Nanobody substitutions against a DUF5615 domain-containing protein

The target is a DUF5615 domain-containing protein from the PVC group.

Target sequence: MKKVLIDECLPRRLIRDLHHYHVSTVPQRGWAGKKDSELLELASAEFDVFVTLDSNLAFQQNVSLLSLGIVVMHVKSSRYESLQPLIPSLVSTIENSVPGTVSDIG

Starting nanobody (VHH), numbered sequentially along the chain: QVQLQESGGGLVQAGGSLRLSCAASGRISSINWMGWYRQAPGKERELVATIYSNGVTLYADSVRGRFTIARDNAKNTVYLQMNSLNPEDTAVYYCNALLVSGDDDDWNDYWGQGTQVTVSS

A model of the two together, with the target as the first chain:
């Protein structure tokens, strides 16, 4: 069962849609406000997939060296209602995620 | 007024099979996913299987390879084929769905009343 970390910009309500995974949020882990490089290092130690809205994070970091797969959701708004249409794509992307890769949905 | 109605539960001997059905009725605009939970006496309710609107299926490790979830999109009905049943599968099985009713413009989850599955040794 994959361990999934949800970035702080994403609503906690999303956890229910990912109920087959072990899901944590950045705030739940006490990692809110950490620098991107530090966050990814912490996440790589404990998680298989990191879900975020921040496309710059994947561009600016050398993700290929991480044991973590990154999923970037492209939406006009971080509100749950804007994310819901992408949930089936998010699930299939998490299932197919490979360490050190960045996947884009939306 | 959306309702989920389970059927197909019952008593079966170990090694046997059952097929559960869950029909969603009422005014439904959209369905994101449908699935099944189960709860054995004295235990927490646990996730069994989910099917998403794009056809992706996910299973709890305890049922993988034995259970199959499928959906009849035309009838808003989901099925759970349960093979190779053992006494540890004995539980009340609940249908669960995330959907938008025609009377609502927001996503809500809905639960059925449950159907008993009893597997005798």

Every structure and every effect on binding here comes from a computational model of the interface, and none is measured.

The nanobody substitution Y52→W, in CDR2, is predicted to weaken binding greatly relative to the starting design, which remains the baseline. The tyrosine hydrogen-bonds to the backbone of target D17 and rests against target I87, P88 and V91. With tryptophan the complex cannot be modelled reliably, perhaps because the larger ring cannot fit this helical surface and still reach the backbone.

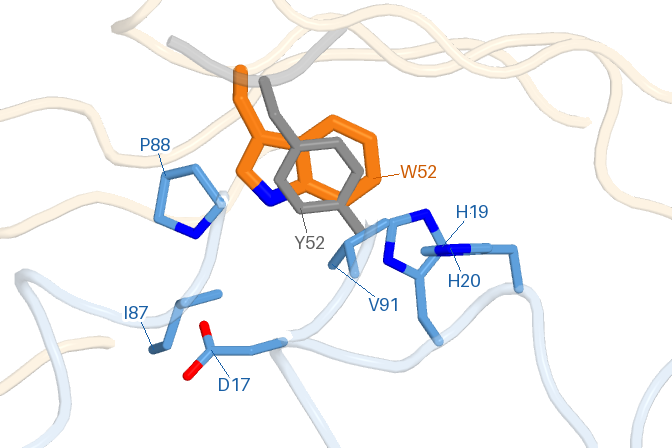
Y52→W is shown with the old side chain in gray, the new one in orange, and target D17, H19, H20, I87, P88 and V91 in blue. Throughout, dashed lines are the polar contacts of just the one model drawn; the text goes by what most predictions agree on, which may be fewer bonds.

Combining N32→H in CDR1 with T50→S in CDR2 makes predicted binding much weaker. In the baseline, N32 hydrogen-bonds to the backbone of target Q84, while T50 hydrogen-bonds to target H19 and H20 and lies against H20. The mutant has no dependable placement on the target, and this pair alone cannot show which substitution is responsible.

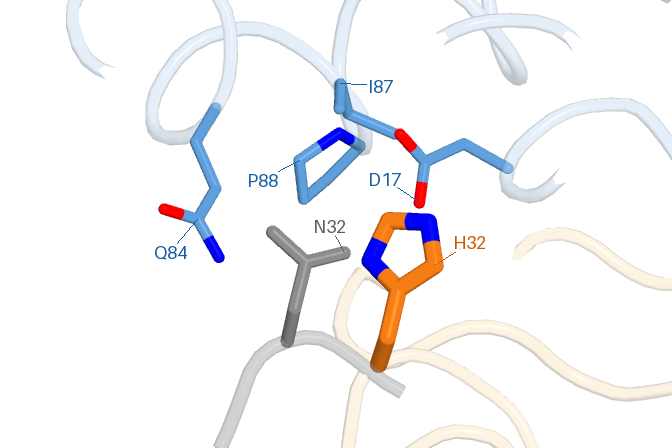
N32→H is shown with target D17, Q84, I87 and P88.

Y59→F, in CDR2, is favored by the calculation and joins the baseline. The substitution removes a hydroxyl and keeps the aromatic ring. Either residue only grazes target H20, so the contacts do not explain the gain.

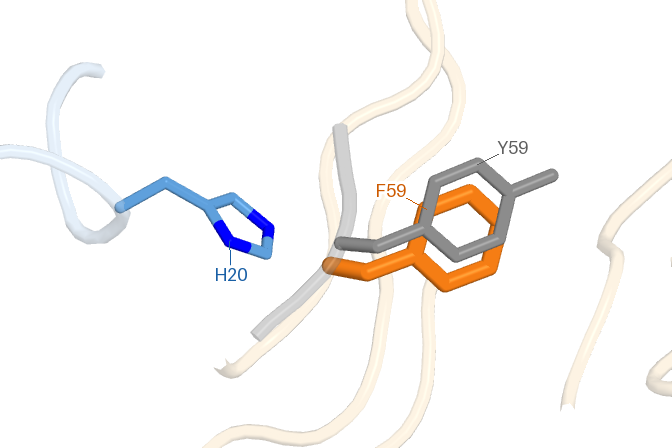
Y59→F is shown beside target H20.

With L99→I in CDR3, predicted affinity decreases, and leucine stays. Neither side chain makes a lasting contact with the target. Elsewhere, however, binder W33 loses its hydrogen bond to target D17, binder T50 its packing against target H20, and binder W107 its backbone hydrogen bond to target R13. Isoleucine branches closer to the backbone than leucine does, which may reshape the loop and disturb the interface indirectly.

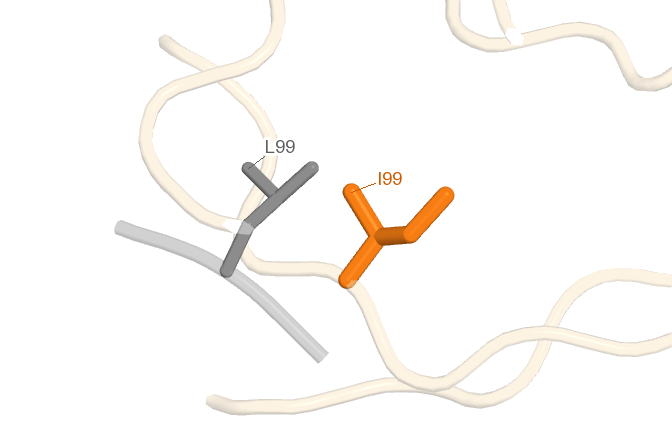
L99→I is shown with no target residue near enough to draw.

The Y52→V mutant comes out far behind in the prediction. No reliable binding mode emerges for it. Valine is hydrophobic, but it has no group to replace the tyrosine's hydrogen bond to the backbone of target D17, and it is probably too short to cover target I87, P88 and V91 as the ring does.

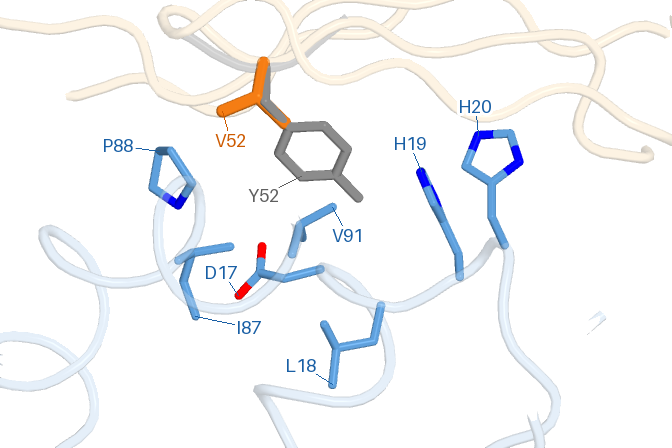
Y52→V is laid onto the earlier design's pose, with target D17, I87, P88 and V91 among the residues drawn.

Y52→F is strongly disfavored by the calculation. Phenylalanine retains the ring that meets target I87, P88 and V91, yet the model cannot place this mutant with any certainty. Since only the hydroxyl is missing, the likely lesson is that the hydrogen bond to the backbone of target D17 matters and that aromatic packing alone is insufficient.

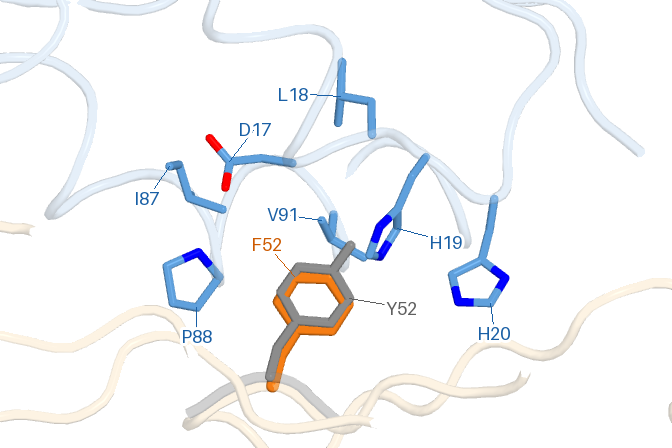
Y52→F is shown with target residues including D17, I87, P88 and V91.

T50→S on its own sharply lowers predicted affinity and leaves the binding geometry unresolved. Serine still offers a hydroxyl to target H19 and H20 but lacks threonine's methyl group, which may both pack against H20 and hold the hydroxyl in position. This substitution is enough to account for the earlier result with N32→H, so the effect of that histidine remains unknown.

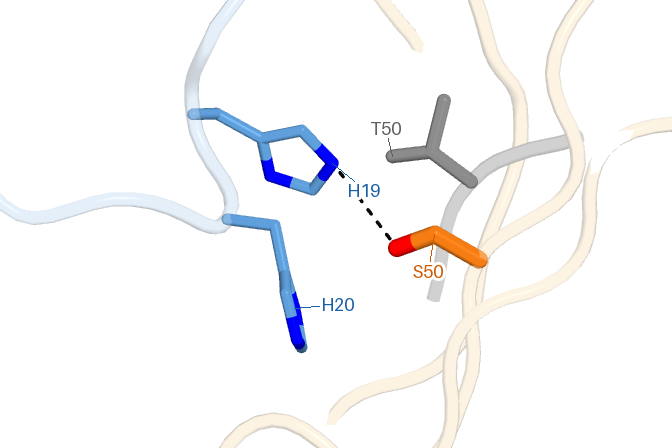
T50→S is shown beside target H19 and H20.

Together, N32→Y in CDR1 and W107→Y in CDR3 are predicted to weaken binding greatly. In the current baseline, N32 hydrogen-bonds to the backbone of target Q84 and touches target I87 and P88. Binder W107 lies against target Q84, hydrogen-bonds to it, and makes a backbone hydrogen bond to target R13. The mutant yields no trustworthy complex, so crowding at position 32 cannot be told apart from lost contact at position 107.

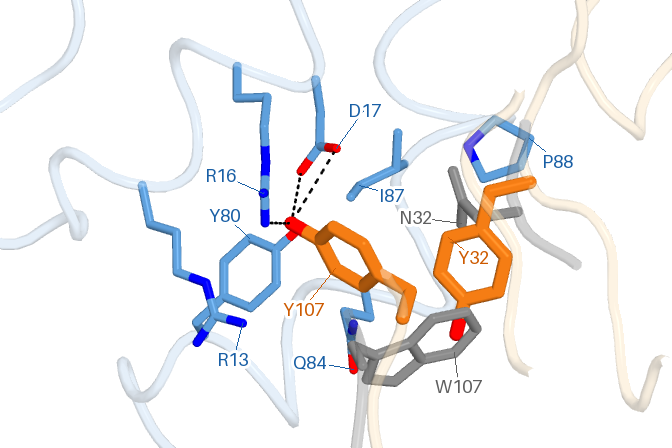
N32→Y and W107→Y are shown with target R13, R16, D17, Y80, Q84, I87 and P88.

For L58→S, in CDR2, predicted binding is much weaker. The leucine sits against target H20, Y21, V91 and E95 and makes a backbone hydrogen bond to H20, whereas the serine mutant has no well-defined position on the target. Serine could in principle keep a backbone bond, so the loss of nonpolar bulk is the more plausible cause.

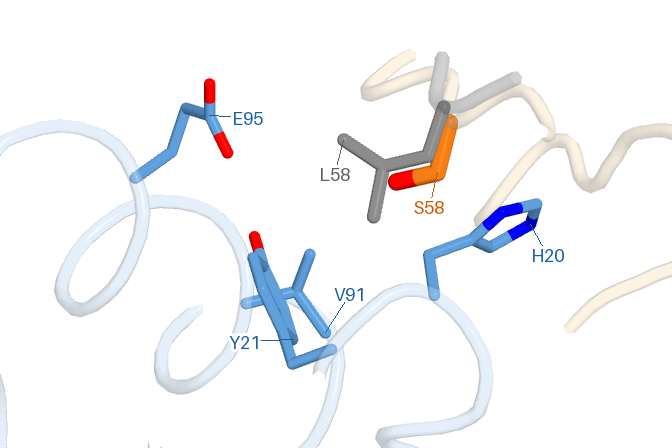
L58→S is shown with target H20, Y21, V91 and E95.

Y52→G falls far behind the baseline in the prediction, with no credible bound arrangement. Glycine removes the ring that covers target I87, P88 and V91 along with the hydroxyl that reaches the backbone of target D17. Taken with tryptophan, valine and phenylalanine, this suggests that the site needs tyrosine's particular pairing of shape and polar tip.

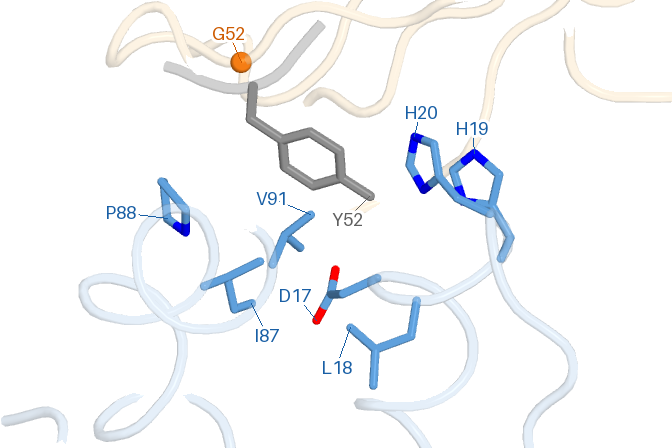
Y52→G is shown with target residues including D17, I87, P88 and V91.

The CDR3 pair V100→S and W107→P is predicted to strengthen binding, and both enter the baseline. Position 100 has no persistent target contact before or after. At 107, proline keeps the packing against target Q84, gives up the hydrogen bond to it and adds contact with target Y80, while the backbone hydrogen bond moves from target R13 to R16.

The changes also reach beyond CDR3. Binder N32 gains hydrogen bonds to target D17 and Y80, and binder W33 trades its bond to D17 for one to the backbone of target R16. Binder Y37 and V56 lose their packing against target H19 and S92, respectively. Proline may restrain the loop in a useful shape, but neither substitution is tested alone, so the credit belongs to the pair.

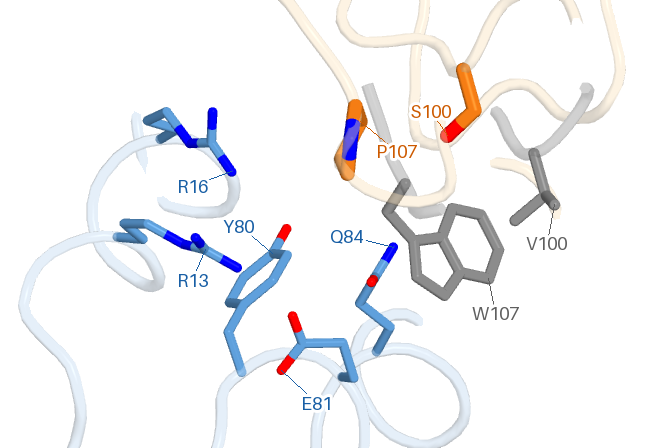
V100→S and W107→P are shown with target R13, R16, Y80, E81 and Q84.

When L58→F in CDR2 is paired with P107→Y in CDR3, predicted affinity decreases, and neither is kept. Y107 preserves the proline's contacts and adds a hydrogen bond to target Q84. F58 still meets target H20 and E95 but loses target Y21 and V91, and the backbone hydrogen bonds from binder positions 58 and 50 to H20 disappear. The losses point to a poor fit of the rigid ring at 58, although the two substitutions are not separated.

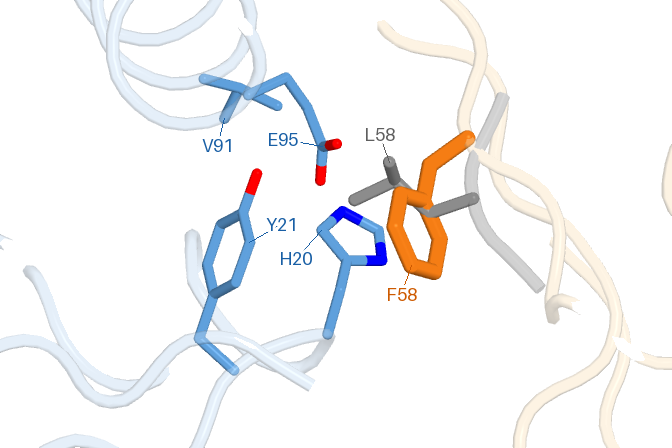
L58→F is shown with target H20, Y21, V91 and E95.

L98→K, in CDR3, makes predicted binding much stronger and is carried forward. The leucine lies against target R16, whereas the lysine forms a salt bridge with target D17 and a hydrogen bond to target Y80. Its long chain and charged tip seem well matched to this acidic and polar spot.

Nearby binder residues change partners as well. N32 releases target D17 and Y80 and returns to the backbone of target Q84. W33 exchanges its hydrogen bond to the backbone of target R16 for one to D17, and now packs against R16. Some of the gain may come from this rearrangement.

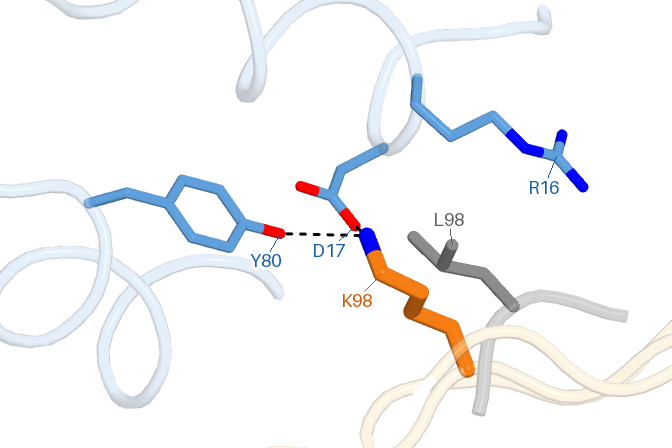
L98→K is shown with target R16, D17 and Y80.

N32→L, in CDR1, comes out ahead in the prediction and becomes part of the baseline. The asparagine's hydrogen bond to the backbone of target Q84 gives way to leucine packing against target I87 and P88, while binder S100 picks up a hydrogen bond to Q84. With binder K98 now engaging target D17 and Y80, position 32 may be more useful covering the neighboring nonpolar surface.

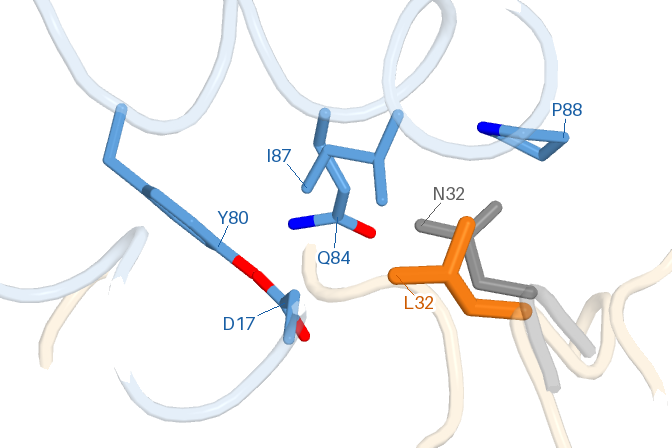
N32→L is shown with target D17, Y80, Q84, I87 and P88.

The calculation strongly disfavors T50→I in CDR2. Isoleucine still touches target H20, but its side chain cannot hydrogen-bond to H19 or H20, and the nanobody shifts on the target. Binder L32 slides from target I87 and P88 to Q84, and binder W33 moves its packing from target R16 to D17 and I87. Serine keeps the hydroxyl and isoleucine keeps the branching, so their results together suggest that the site needs both in a small side chain.

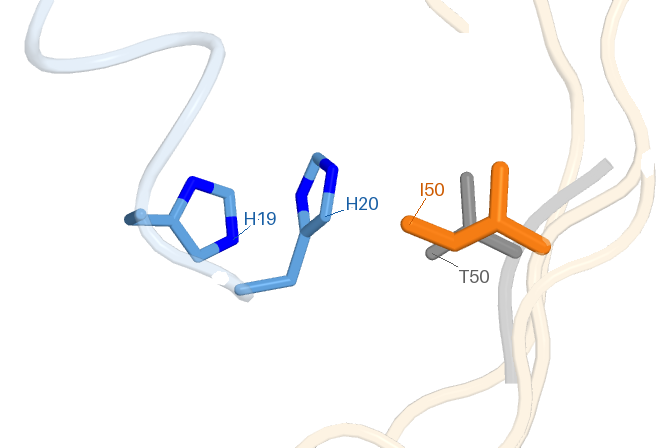
T50→I is shown beside target H19 and H20.

S101→A, in CDR3, leaves predicted binding essentially unchanged, and the baseline keeps serine. This position hydrogen-bonds to target Q84 through its backbone, and alanine does the same. The serine hydroxyl therefore appears to contribute little.

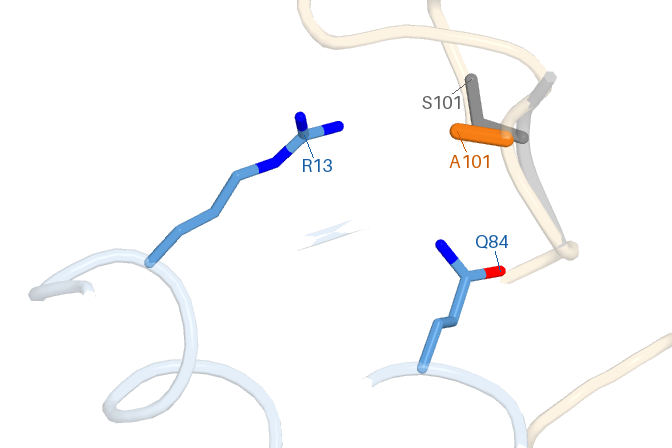
S101→A is shown with target R13 and Q84.

With L32→F in CDR1 and S101→H in CDR3, predicted affinity drops steeply. F32 lies against target Q84 and P85 instead of I87 and P88, and H101 has no stable contact with the target. Also lost are the packing of binder L58 against target V91, the hydrogen bond from binder S100 to target Q84, and the salt bridge from binder D104 to target R13. Either of the larger side chains, or both, may displace the loops.

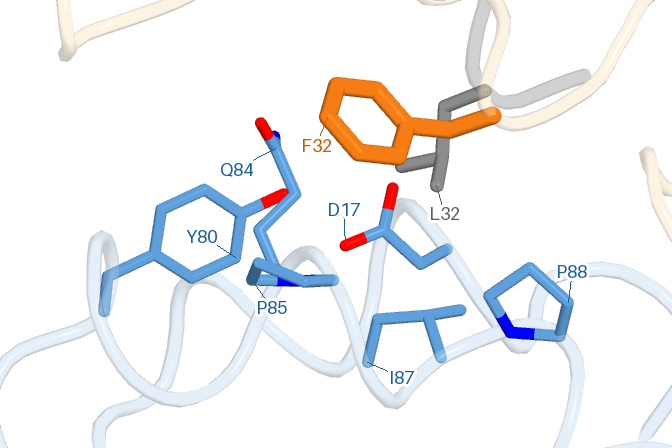
L32→F is shown with target D17, Y80, Q84, P85, I87 and P88.

The CDR1 double mutant L32→F with W33→G is predicted to bind far more weakly than the baseline, and its position on the target is uncertain. It alters the leucine that covers target I87 and P88 and removes the tryptophan ring that lies against target R16 and H19 and hydrogen-bonds to D17. Losing that ring is a plausible cause, but F32 also occurs in the preceding mutant, so the blame cannot go to glycine alone.

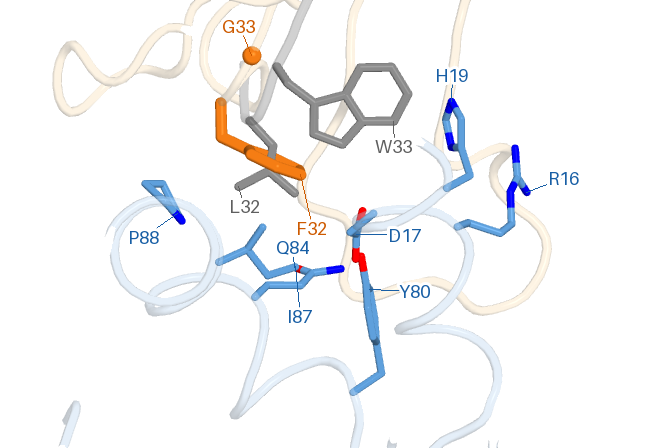
L32→F and W33→G are shown with target R16, D17, H19, Y80, Q84, I87 and P88.

S101→V comes out about level in the prediction and is not adopted. Valine maintains the backbone hydrogen bond to target Q84, while binder S100 loses its own bond to Q84 at no evident cost. As with alanine, a compact replacement seems to be tolerated when the backbone contact survives.

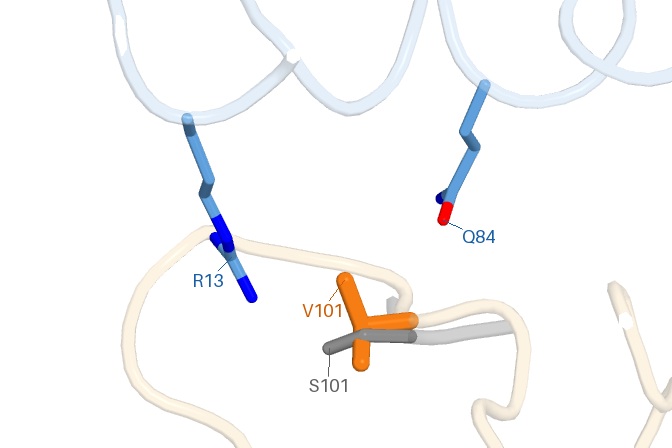
S101→V is shown with target R13 and Q84.

The best design overall carries N32→L, Y59→F, L98→K, V100→S and W107→P. Its predicted binding is much stronger than that of the starting nanobody, and its interface is modelled with confidence.

Final sequence: QVQLQESGGGLVQAGGSLRLSCAASGRISSILWMGWYRQAPGKERELVATIYSNGVTLFADSVRGRFTIARDNAKNTVYLQMNSLNPEDTAVYYCNAKLSSGDDDDPNDYWGQGTQVTVSS

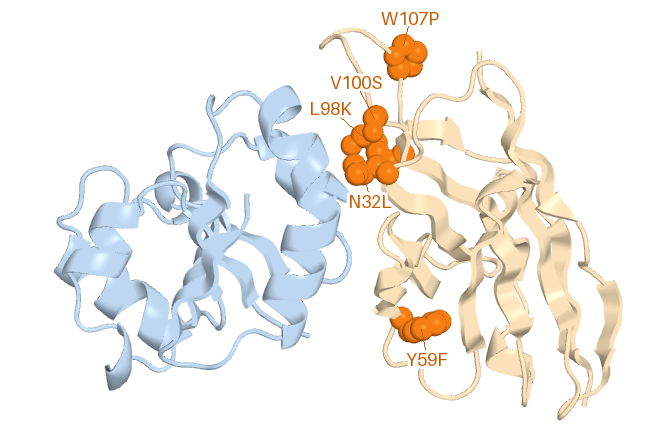
The whole final complex is shown with the target in pale blue, the binder in pale orange, and the side chains that differ from the start as orange spheres.

Against this target, the predictions favor a closely fitted CDR2. Binder position 50 calls for threonine, small and branched with a hydroxyl for target H19 and H20. Position 52 calls for tyrosine, which links the backbone of target D17 to the nonpolar surface of I87, P88 and V91. Leucine suits position 58, against target H20, Y21, V91 and E95. In CDR1, another leucine at 32 adds cover over target I87 and P88, and W33 spans target R16, D17 and H19, though its contribution is never isolated.

In CDR3, the clearest predicted gain comes from lysine at 98, which offers a positive charge to target D17 and a hydrogen bond to target Y80. Binder D104 and D109 form modelled salt bridges with target R13 and R16, respectively, but are never varied, and D104 also lies near the like charge of target E81. Binder S100 and P107 are favored as a pair, and position 101 accepts serine, alanine or valine. Back in CDR2, F59 is favored for no visible reason.

The predictions argue against replacing binder T50 or Y52, even with close chemical relatives, against shrinking L58 to serine, and against isoleucine at 99 despite its lack of direct contact. Aromatic residues at 32 and 58, glycine at 33, histidine at 101 and tyrosine at 107 also merit caution, although each is disfavored only in combination with another substitution.